How does a binder grip a surface where greasy side chains lie beside exposed backbone and acidic loops? It has to cover the nonpolar parts while offering partners to any polar groups it cuts off from water. That is the problem posed here by Ferrous iron transport protein A from Omnitrophica bacterium.

The target sequence: MRFRFRGNPVKNTCDNILPLAKLKVGQKGVVAYLQTANRQRLQKIMAMGILPGKTITLLQKFPSYVFQVGLSQFAVDRELAEAIILQDVDRIN

The starting binder, a nanobody (VHH): QVQLQESGGGLVQAGGSLRLSCAASGNTFRTNAMGWYRQAPGKEREFVAAITSRGSTNYADSVKGRFTISRDNAKNTVYLQMNSLKPEDTAVYYCASGLNFYWGQGTQVTVSS

Predicted complex (target, then binder):
Amino acid sequence: MRFRFRGNPVKNTCDNILPLAKLKVGQKGVVAYLQTANRQRLQKIMAMGILPGKTITLLQKFPSYVFQVGLSQFAVDRELAEAIILQDVDRIN
Amino acid sequence: QVQLQESGGGLVQAGGSLRLSCAASGNTFRTNAMGWYRQAPGKEREFVAAITSRGSTNYADSVKGRFTISRDNAKNTVYLQMNSLKPEDTAVYYCASGLNFYWGQGTQVTVSS
Repeated sequence: MRFRFRGNPVKNTCDNILPLAKLKVGQKGVVAYLQTANRQRLQKIMAMGILPGKTITLLQKFPSYVFQVGLSQFAVDRELAEAIILQDVDRIN
Repeated sequence: QVQLQESGGGLVQAGGSLRLSCAASGNTFRTNAMGWYRQAPGKEREFVAAITSRGSTNYADSVKGRFTISRDNAKNTVYLQMNSLKPEDTAVYYCASGLNFYWGQGTQVTVSS
């Protein structure tokens, strides 16, 4: 029987891209792009002040996704959380 | 302020290829992700592909392996290389930036059987 272990965590994936829905609580990332053209979702995202280059921190995944952008916190459903794509997602310090 | 201009659409037979271009104005092109969307008659606009400022790409399942997104930062242009085109790919193709706040006018792609 053969066992494989992944070695040390690697920081060489400089993009480190994930949907907001896939972050762990406490992780943060930089807004990169959206995976939706739905007008209602786009209007919600705009109303939350989400802009390219903004940092988002995930605060809660259950029962809804709660995140912080700037000084504001928002609760959203999974569909919207899947539509917001972040880059530079780092491990928790 | 960002202006986007798509080009390269046209009529092509199934199995053919087209390359779409999207020229972006503005000094933030290099720092922005760029995306392609398409809208067929009577359907909602759908995601096709995206490329980050650092060159990471993502594709809709329906186009993976056939379409390639790329960018040329010197020309402030994003491209969509479309190969093995199918009638189902017929749509108006839109370039988007600024978290889809900025859109081009679109370019028509028609794939005949």

Numbering is sequential along each chain and follows no antibody scheme. Every structure here is a computed model, and every gain, loss or tie in binding is calculated rather than measured. Each mutant is made from the running best, initially the starting nanobody, and compared with it. Mutated residues are always the binder's.

What happens when Ala33 to Asn in CDR1 is paired with Phe101 to Tyr in CDR3? The alanine rests against the target's Tyr33, and the phenylalanine against its helical Met46.

Result: The mutant ranks better and becomes the running best. Asn33 touches the target's Ala32 and hydrogen-bonds to its backbone, Tyr101 stays on Met46, and the binder's Phe47 now reaches the target's Tyr33. The new bond may help, but neither mutation can be credited alone.

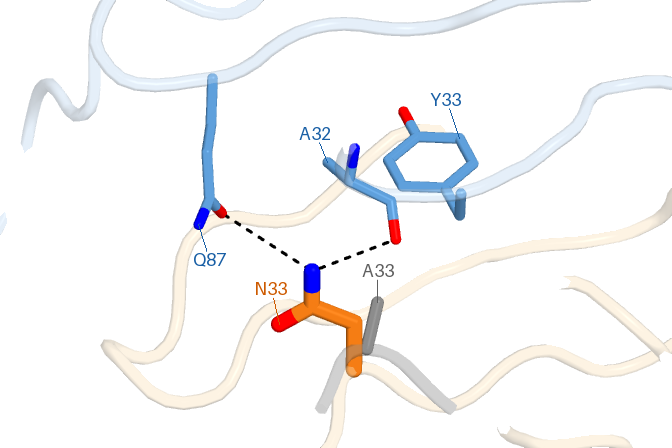
Ala33 to Asn near the target's Ala32, Tyr33 and Gln87, with the old side chain gray, the new one orange and target residues blue. These views use one predicted model apiece and draw its polar contacts as dashes; a bond that most other predictions lack is treated as absent in the text.

How does Leu99 to Trp fare? This CDR3 leucine nestles in a largely nonpolar patch formed by the target's Val31, Tyr33, Leu34, Ile50, Leu51 and Pro52.

Result: Predicted affinity falls, and no reliable binding arrangement emerges. The double ring is probably too bulky for the space.

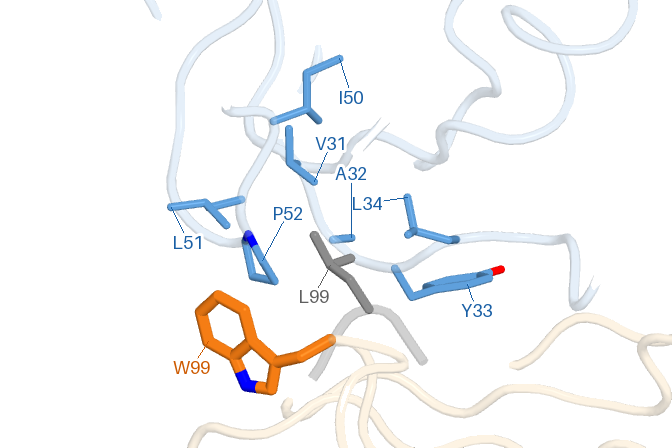
Leu99 to Trp with the target's Val31, Tyr33, Leu34 and Pro52.

What about Leu99 to Tyr, which offers that same patch a single ring and a hydroxyl?

Result: This mutant also underperforms in silico, and its placement is uncertain. A flat ring may fit poorly where a branched chain sits well.

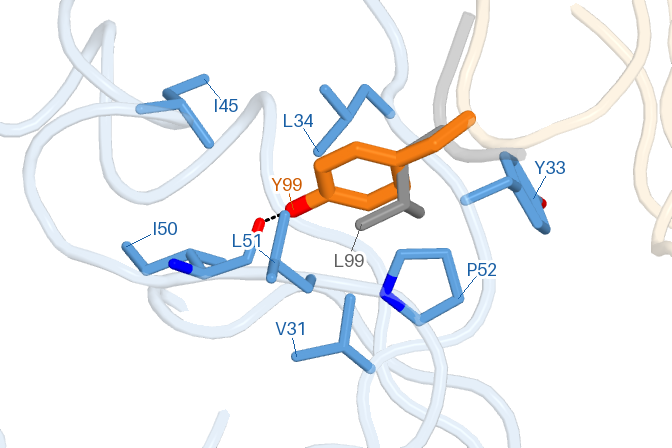
Leu99 to Tyr with the target's Val31, Leu34, Ile50 and Leu51.

What does Asn100 to Tyr do? The CDR3 asparagine hydrogen-bonds to the backbone of the target's Thr36 and touches its Leu42.

Result: It ranks worse. Tyrosine keeps both interactions and adds packing and a backbone bond at the target's Leu34, but the binder's Leu99 loses the target's Ile50. The larger residue may unsettle the loop, so added contacts need not mean a better fit.

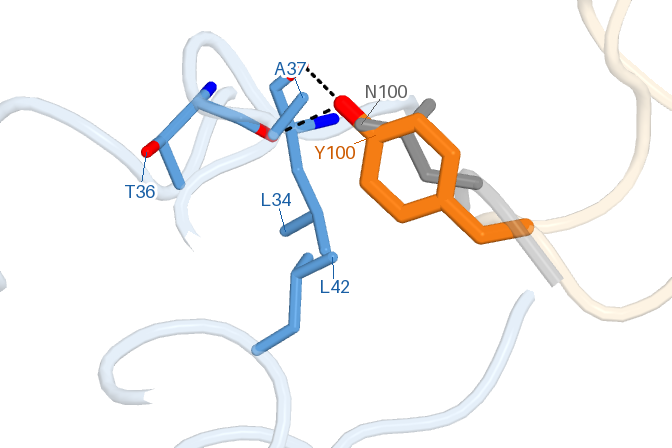
Asn100 to Tyr beside the target's Leu34, Thr36 and Leu42.

And Asn100 to Phe, which brings a ring without a hydroxyl to the target's Thr36 and Leu42?

Result: The mutation is predicted to diminish binding. Phenylalanine touches only the target's Leu34, and the binder's Asn33 stops packing against the target's Ala32. Ring bulk again seems unsuitable, here with the hydrogen bond lost too.

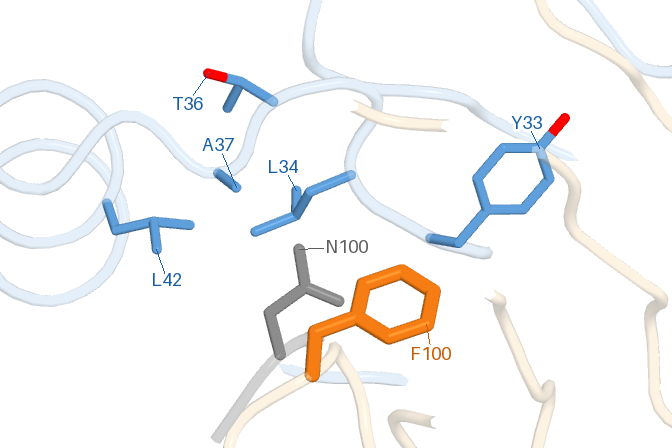
Asn100 to Phe beside the target's Leu34, Thr36 and Leu42.

What comes of Gly98 to Ala, at a CDR3 position that only grazes the target's Pro52?

Result: Predicted affinity rises, and Ala98 joins the running best. The contact remains marginal and does not explain the gain. Alanine allows fewer backbone shapes than glycine, so it may steady the loop.

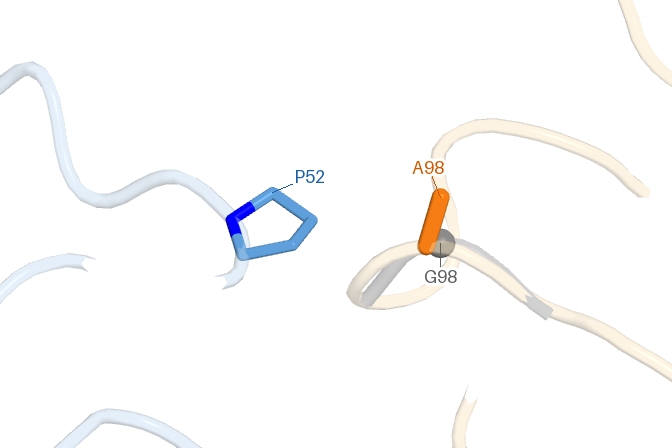
Gly98 to Ala near the target's Pro52.

How does the interface take Tyr101 to Arg? The ring currently lies against the target's Met46 and Leu51.

Result: The mutant outperforms the running best in silico and replaces it. Arginine gives up Leu51, keeps Met46 and hydrogen-bonds to the backbone of the target's Ile50. Its long stem probably preserves packing while its tip satisfies a backbone carbonyl.

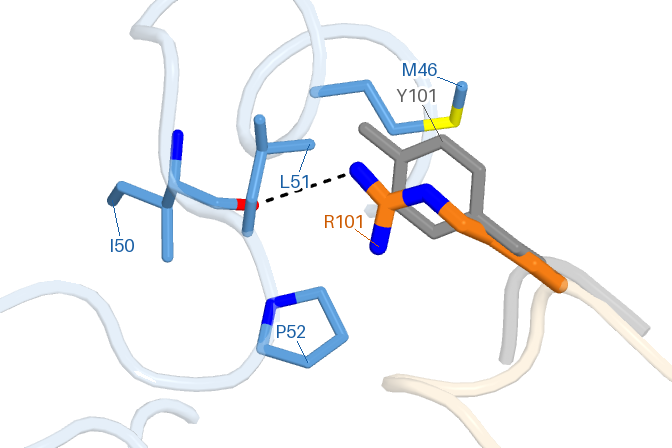
Tyr101 to Arg with the target's Met46, Ile50 and Leu51.

What follows from Ala50 to Tyr in CDR2, where the methyl group meets the target's Tyr33?

Result: It ranks far worse. The ring touches the target's Ile17 as well as Tyr33, but the nanobody shifts position, suggesting there is too little room.

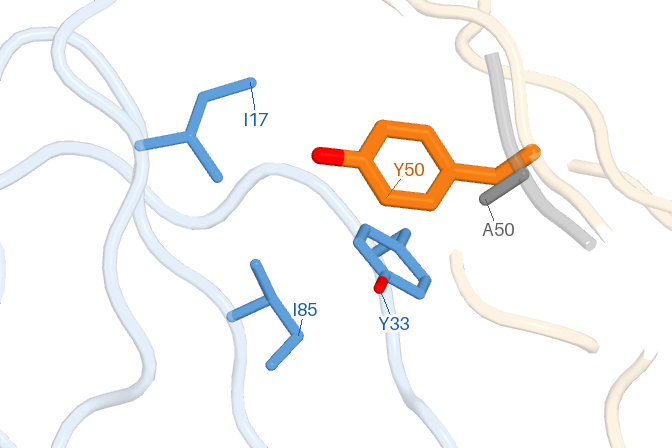
Ala50 to Tyr near the target's Ile17, Tyr33 and Ile85.

How does Ala50 to Trp compare, at the same spot against the target's Tyr33?

Result: It is predicted to destabilize the complex. Tryptophan contacts the target's Ile17, Tyr33 and Ile85 and hydrogen-bonds to Gln35. The binder's Tyr37 and Asn100 gain bonds, while its Asn58 loses one to the target's Tyr33. Both rings may force unhelpful rearrangements, though size cannot explain why the larger costs less.

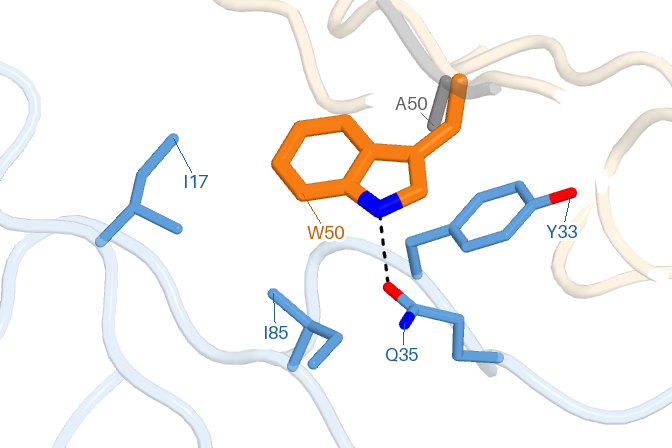
Ala50 to Trp near the target's Ile17, Tyr33, Gln35 and Ile85.

What if Asn58 to Asp accompanies Asn100 to Phe? Asn58, in CDR2, hydrogen-bonds to the target's Tyr33, while Asn100 engages its Thr36 and Leu42.

Result: Predicted affinity falls sharply, with no dependable model of the complex. Phe100 was unfavorable in an earlier background, and aspartate may add a cost by removing a hydrogen-bond donor, but their shares cannot be separated.

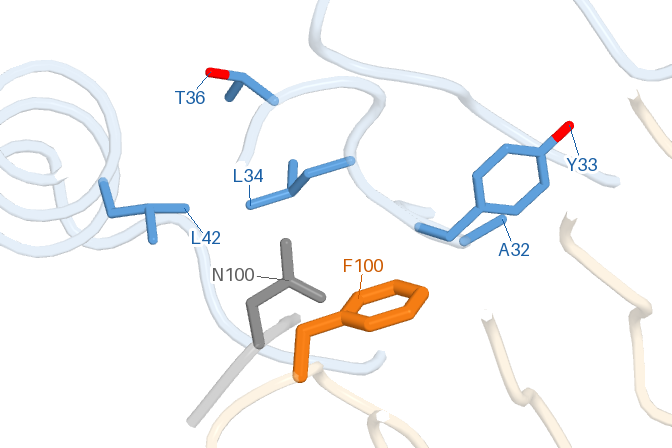
Asn100 to Phe, overlaid on the earlier design's pose, with the target's Leu34, Thr36 and Leu42.

What is the effect of Leu99 to Arg, in the patch around the target's Val31, Leu34 and Leu51?

Result: The mutant underperforms badly in silico and cannot be placed with confidence. Arginine probably combines a poor shape with the cost of burying a charge.

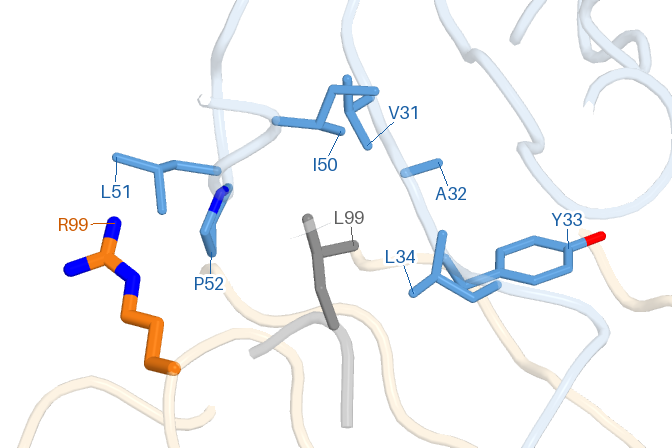
Leu99 to Arg, overlaid on the earlier design's pose, with the target's Val31, Leu34 and Leu51.

Where does Thr52 to Trp lead? In the running best, this CDR2 threonine hydrogen-bonds to the target's Asp15.

Result: It ranks far worse, and its binding position is unresolved. Tryptophan removes the hydroxyl and likely crowds the site.

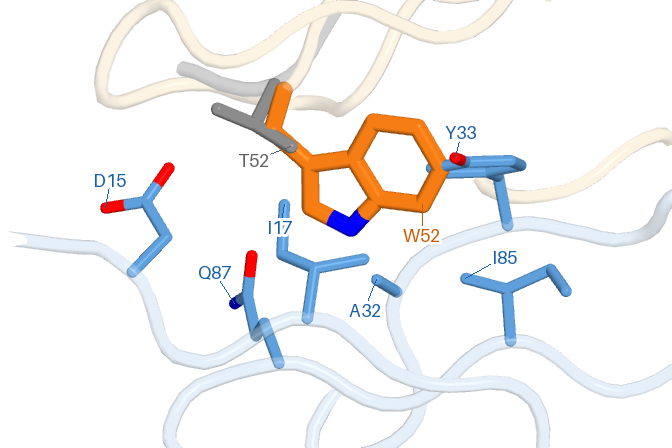
Thr52 to Trp, overlaid on the earlier design's pose, with the target's Asp15, Ile17 and Tyr33.

How do Ala50 to Gln and Asn58 to Asp behave together? Both original residues meet the target's Tyr33, one by packing and one by a hydrogen bond.

Result: The pair is predicted to destabilize the complex greatly, leaving no trustworthy model. Extra bulk, new charge or both could be responsible.

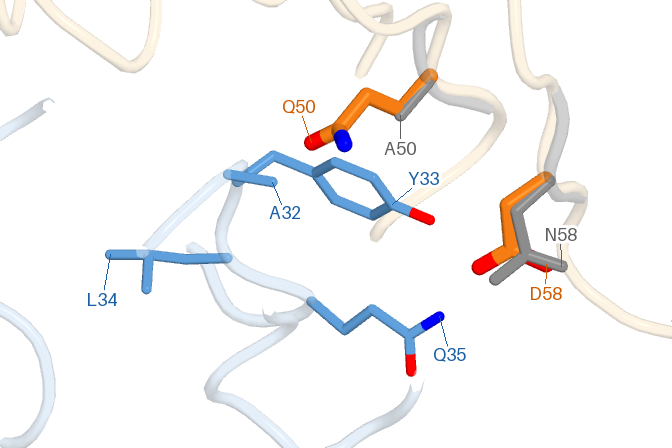
Ala50 to Gln and Asn58 to Asp, overlaid on the earlier design's pose, with the target's Tyr33 and Gln35.

What does Ser56 to Ala change? This CDR2 serine touches the target's Asp15 and hydrogen-bonds to it.

Result: Predicted affinity is about the same, and the running best keeps serine. Alanine retains the packing without the bond. That bond seems to add little, perhaps because the binder's Thr52 and Arg54 also engage Asp15.

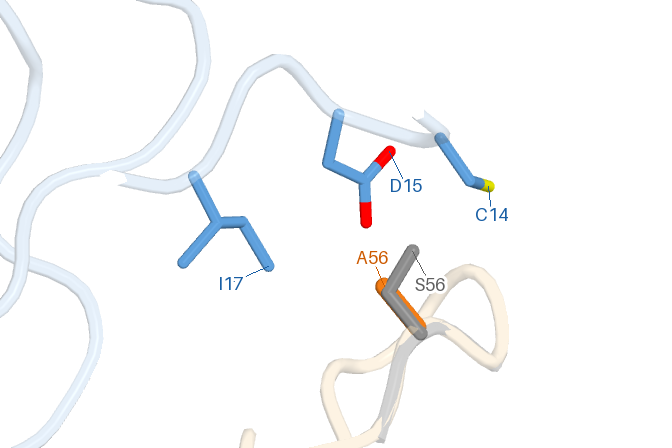
Ser56 to Ala near the target's Cys14, Asp15 and Ile17.

And Thr52 to Asp, replacing another hydroxyl bonded to the target's Asp15?

Result: The mutation is predicted to diminish binding severely, and no convincing arrangement is found. As with tryptophan, the hydroxyl is gone, and here two negative charges probably repel.

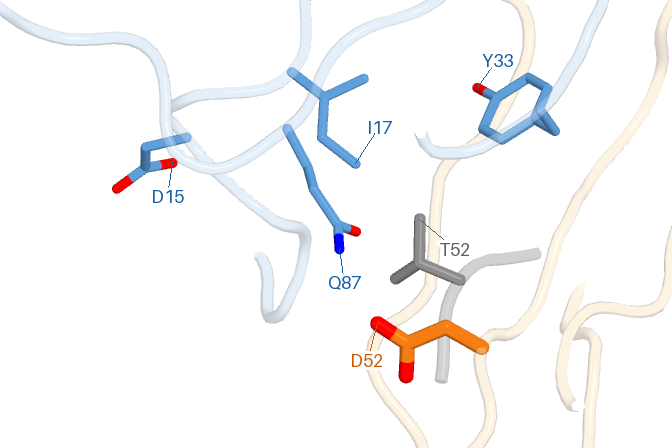
Thr52 to Asp, overlaid on the earlier design's pose, with the target's Asp15 and Gln87.

What happens with Asn33 to Gly plus Leu99 to Phe? Asn33 by now bonds to the target's Gln87 as well as the Ala32 backbone, and Leu99 fills the nonpolar patch.

Result: The mutant ranks far worse, with its orientation in doubt. Glycine cannot make side-chain bonds, and phenylalanine resembles the rings that fared poorly at 99, so either could contribute.

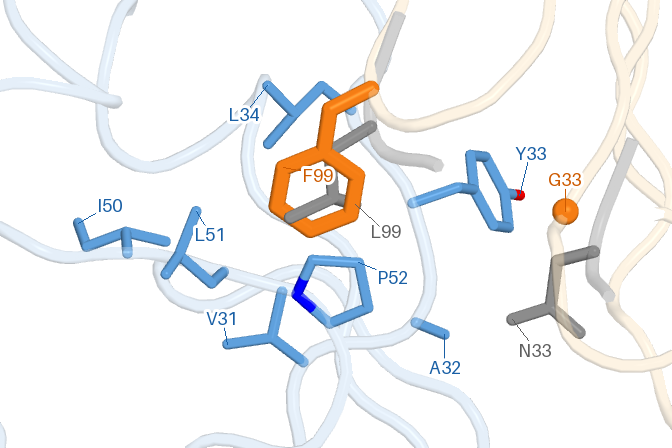
Leu99 to Phe and Asn33 to Gly with the target's Val31, Ala32, Tyr33 and Leu34.

What about Asn58 to Tyr with Leu99 to Val, altering both the bond to the target's Tyr33 and the residue in the nonpolar patch?

Result: Predicted affinity falls steeply, and the complex cannot be modelled reliably. Valine may underfill the patch or tyrosine may crowd its neighbors; the pair does not reveal which.

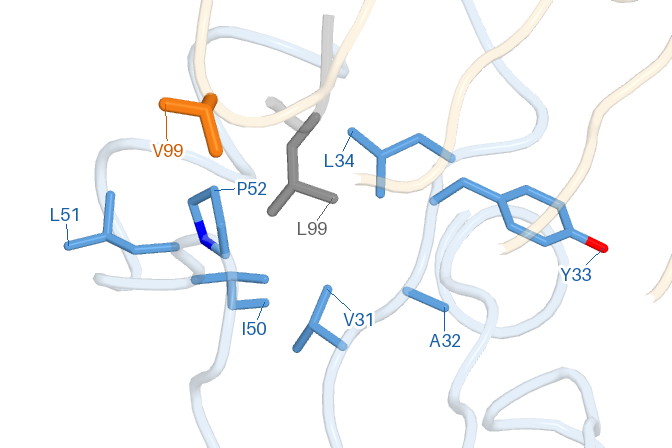
Leu99 to Val, overlaid on the earlier design's pose, with the target's Val31, Leu34 and Leu51.

How does Asn100 to Gly fare, removing the side chain beside the target's Thr36 and Leu42?

Result: It underperforms by a wide margin in silico. Glycine merely brushes the target's Met46. The binder's Leu99 loses the target's Ile50, its Trp103 loses Ala37, and its Arg54 nears the target's like-charged Arg91. Taken with the ring mutants, this suggests that a modest polar side chain holds the loop best.

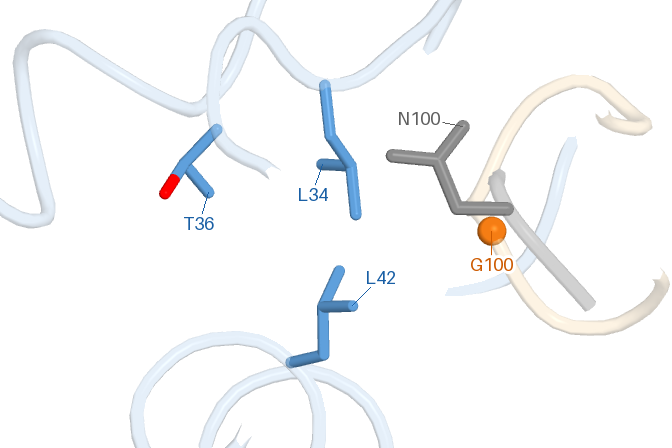
Asn100 to Gly with the target's Leu34, Thr36 and Leu42.

The overall best carries Ala33 to Asn, Gly98 to Ala and Phe101 to Arg, the last by way of tyrosine. It ranks far better than the start, though its predicted interface is only moderately confident.

Its sequence: QVQLQESGGGLVQAGGSLRLSCAASGNTFRTNNMGWYRQAPGKEREFVAAITSRGSTNYADSVKGRFTISRDNAKNTVYLQMNSLKPEDTAVYYCASALNRYWGQGTQVTVSS

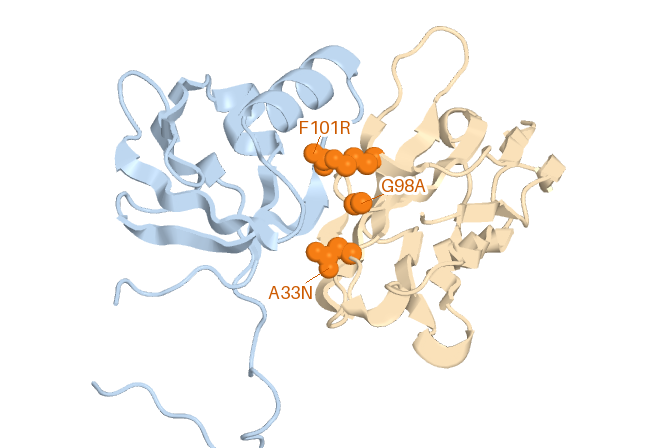
The whole final complex, with the target pale blue, the binder pale orange and side chains that differ from the start as orange spheres.

The predictions favor a binder built around CDR3. Leu99 fills the target's nonpolar patch, Asn100 bonds to the Thr36 backbone, and Arg101 lies along Met46 while reaching the Ile50 backbone. Alanine is preferred to glycine at the binder's position 98.

Around the target's Tyr33, the favored binder has a small Ala50 and the amides Asn33 and Asn58, although those amides were only tested in paired mutations. The target's Asp15 is met by the binder's Thr52 hydroxyl and by Arg54, which also pairs with the target's Asp88, while the Ser56 hydroxyl appears dispensable. The binder's framework residues Tyr37, Arg45, Phe47 and Trp103, never varied, cover the target from Tyr33 to Ala37.

The models argue against rings at binder positions 50, 52, 99 and 100, a positive charge at 99, an acid at 52 and glycine at 100. Overall they favor a close fit and hydrogen bonds to exposed backbone over added bulk.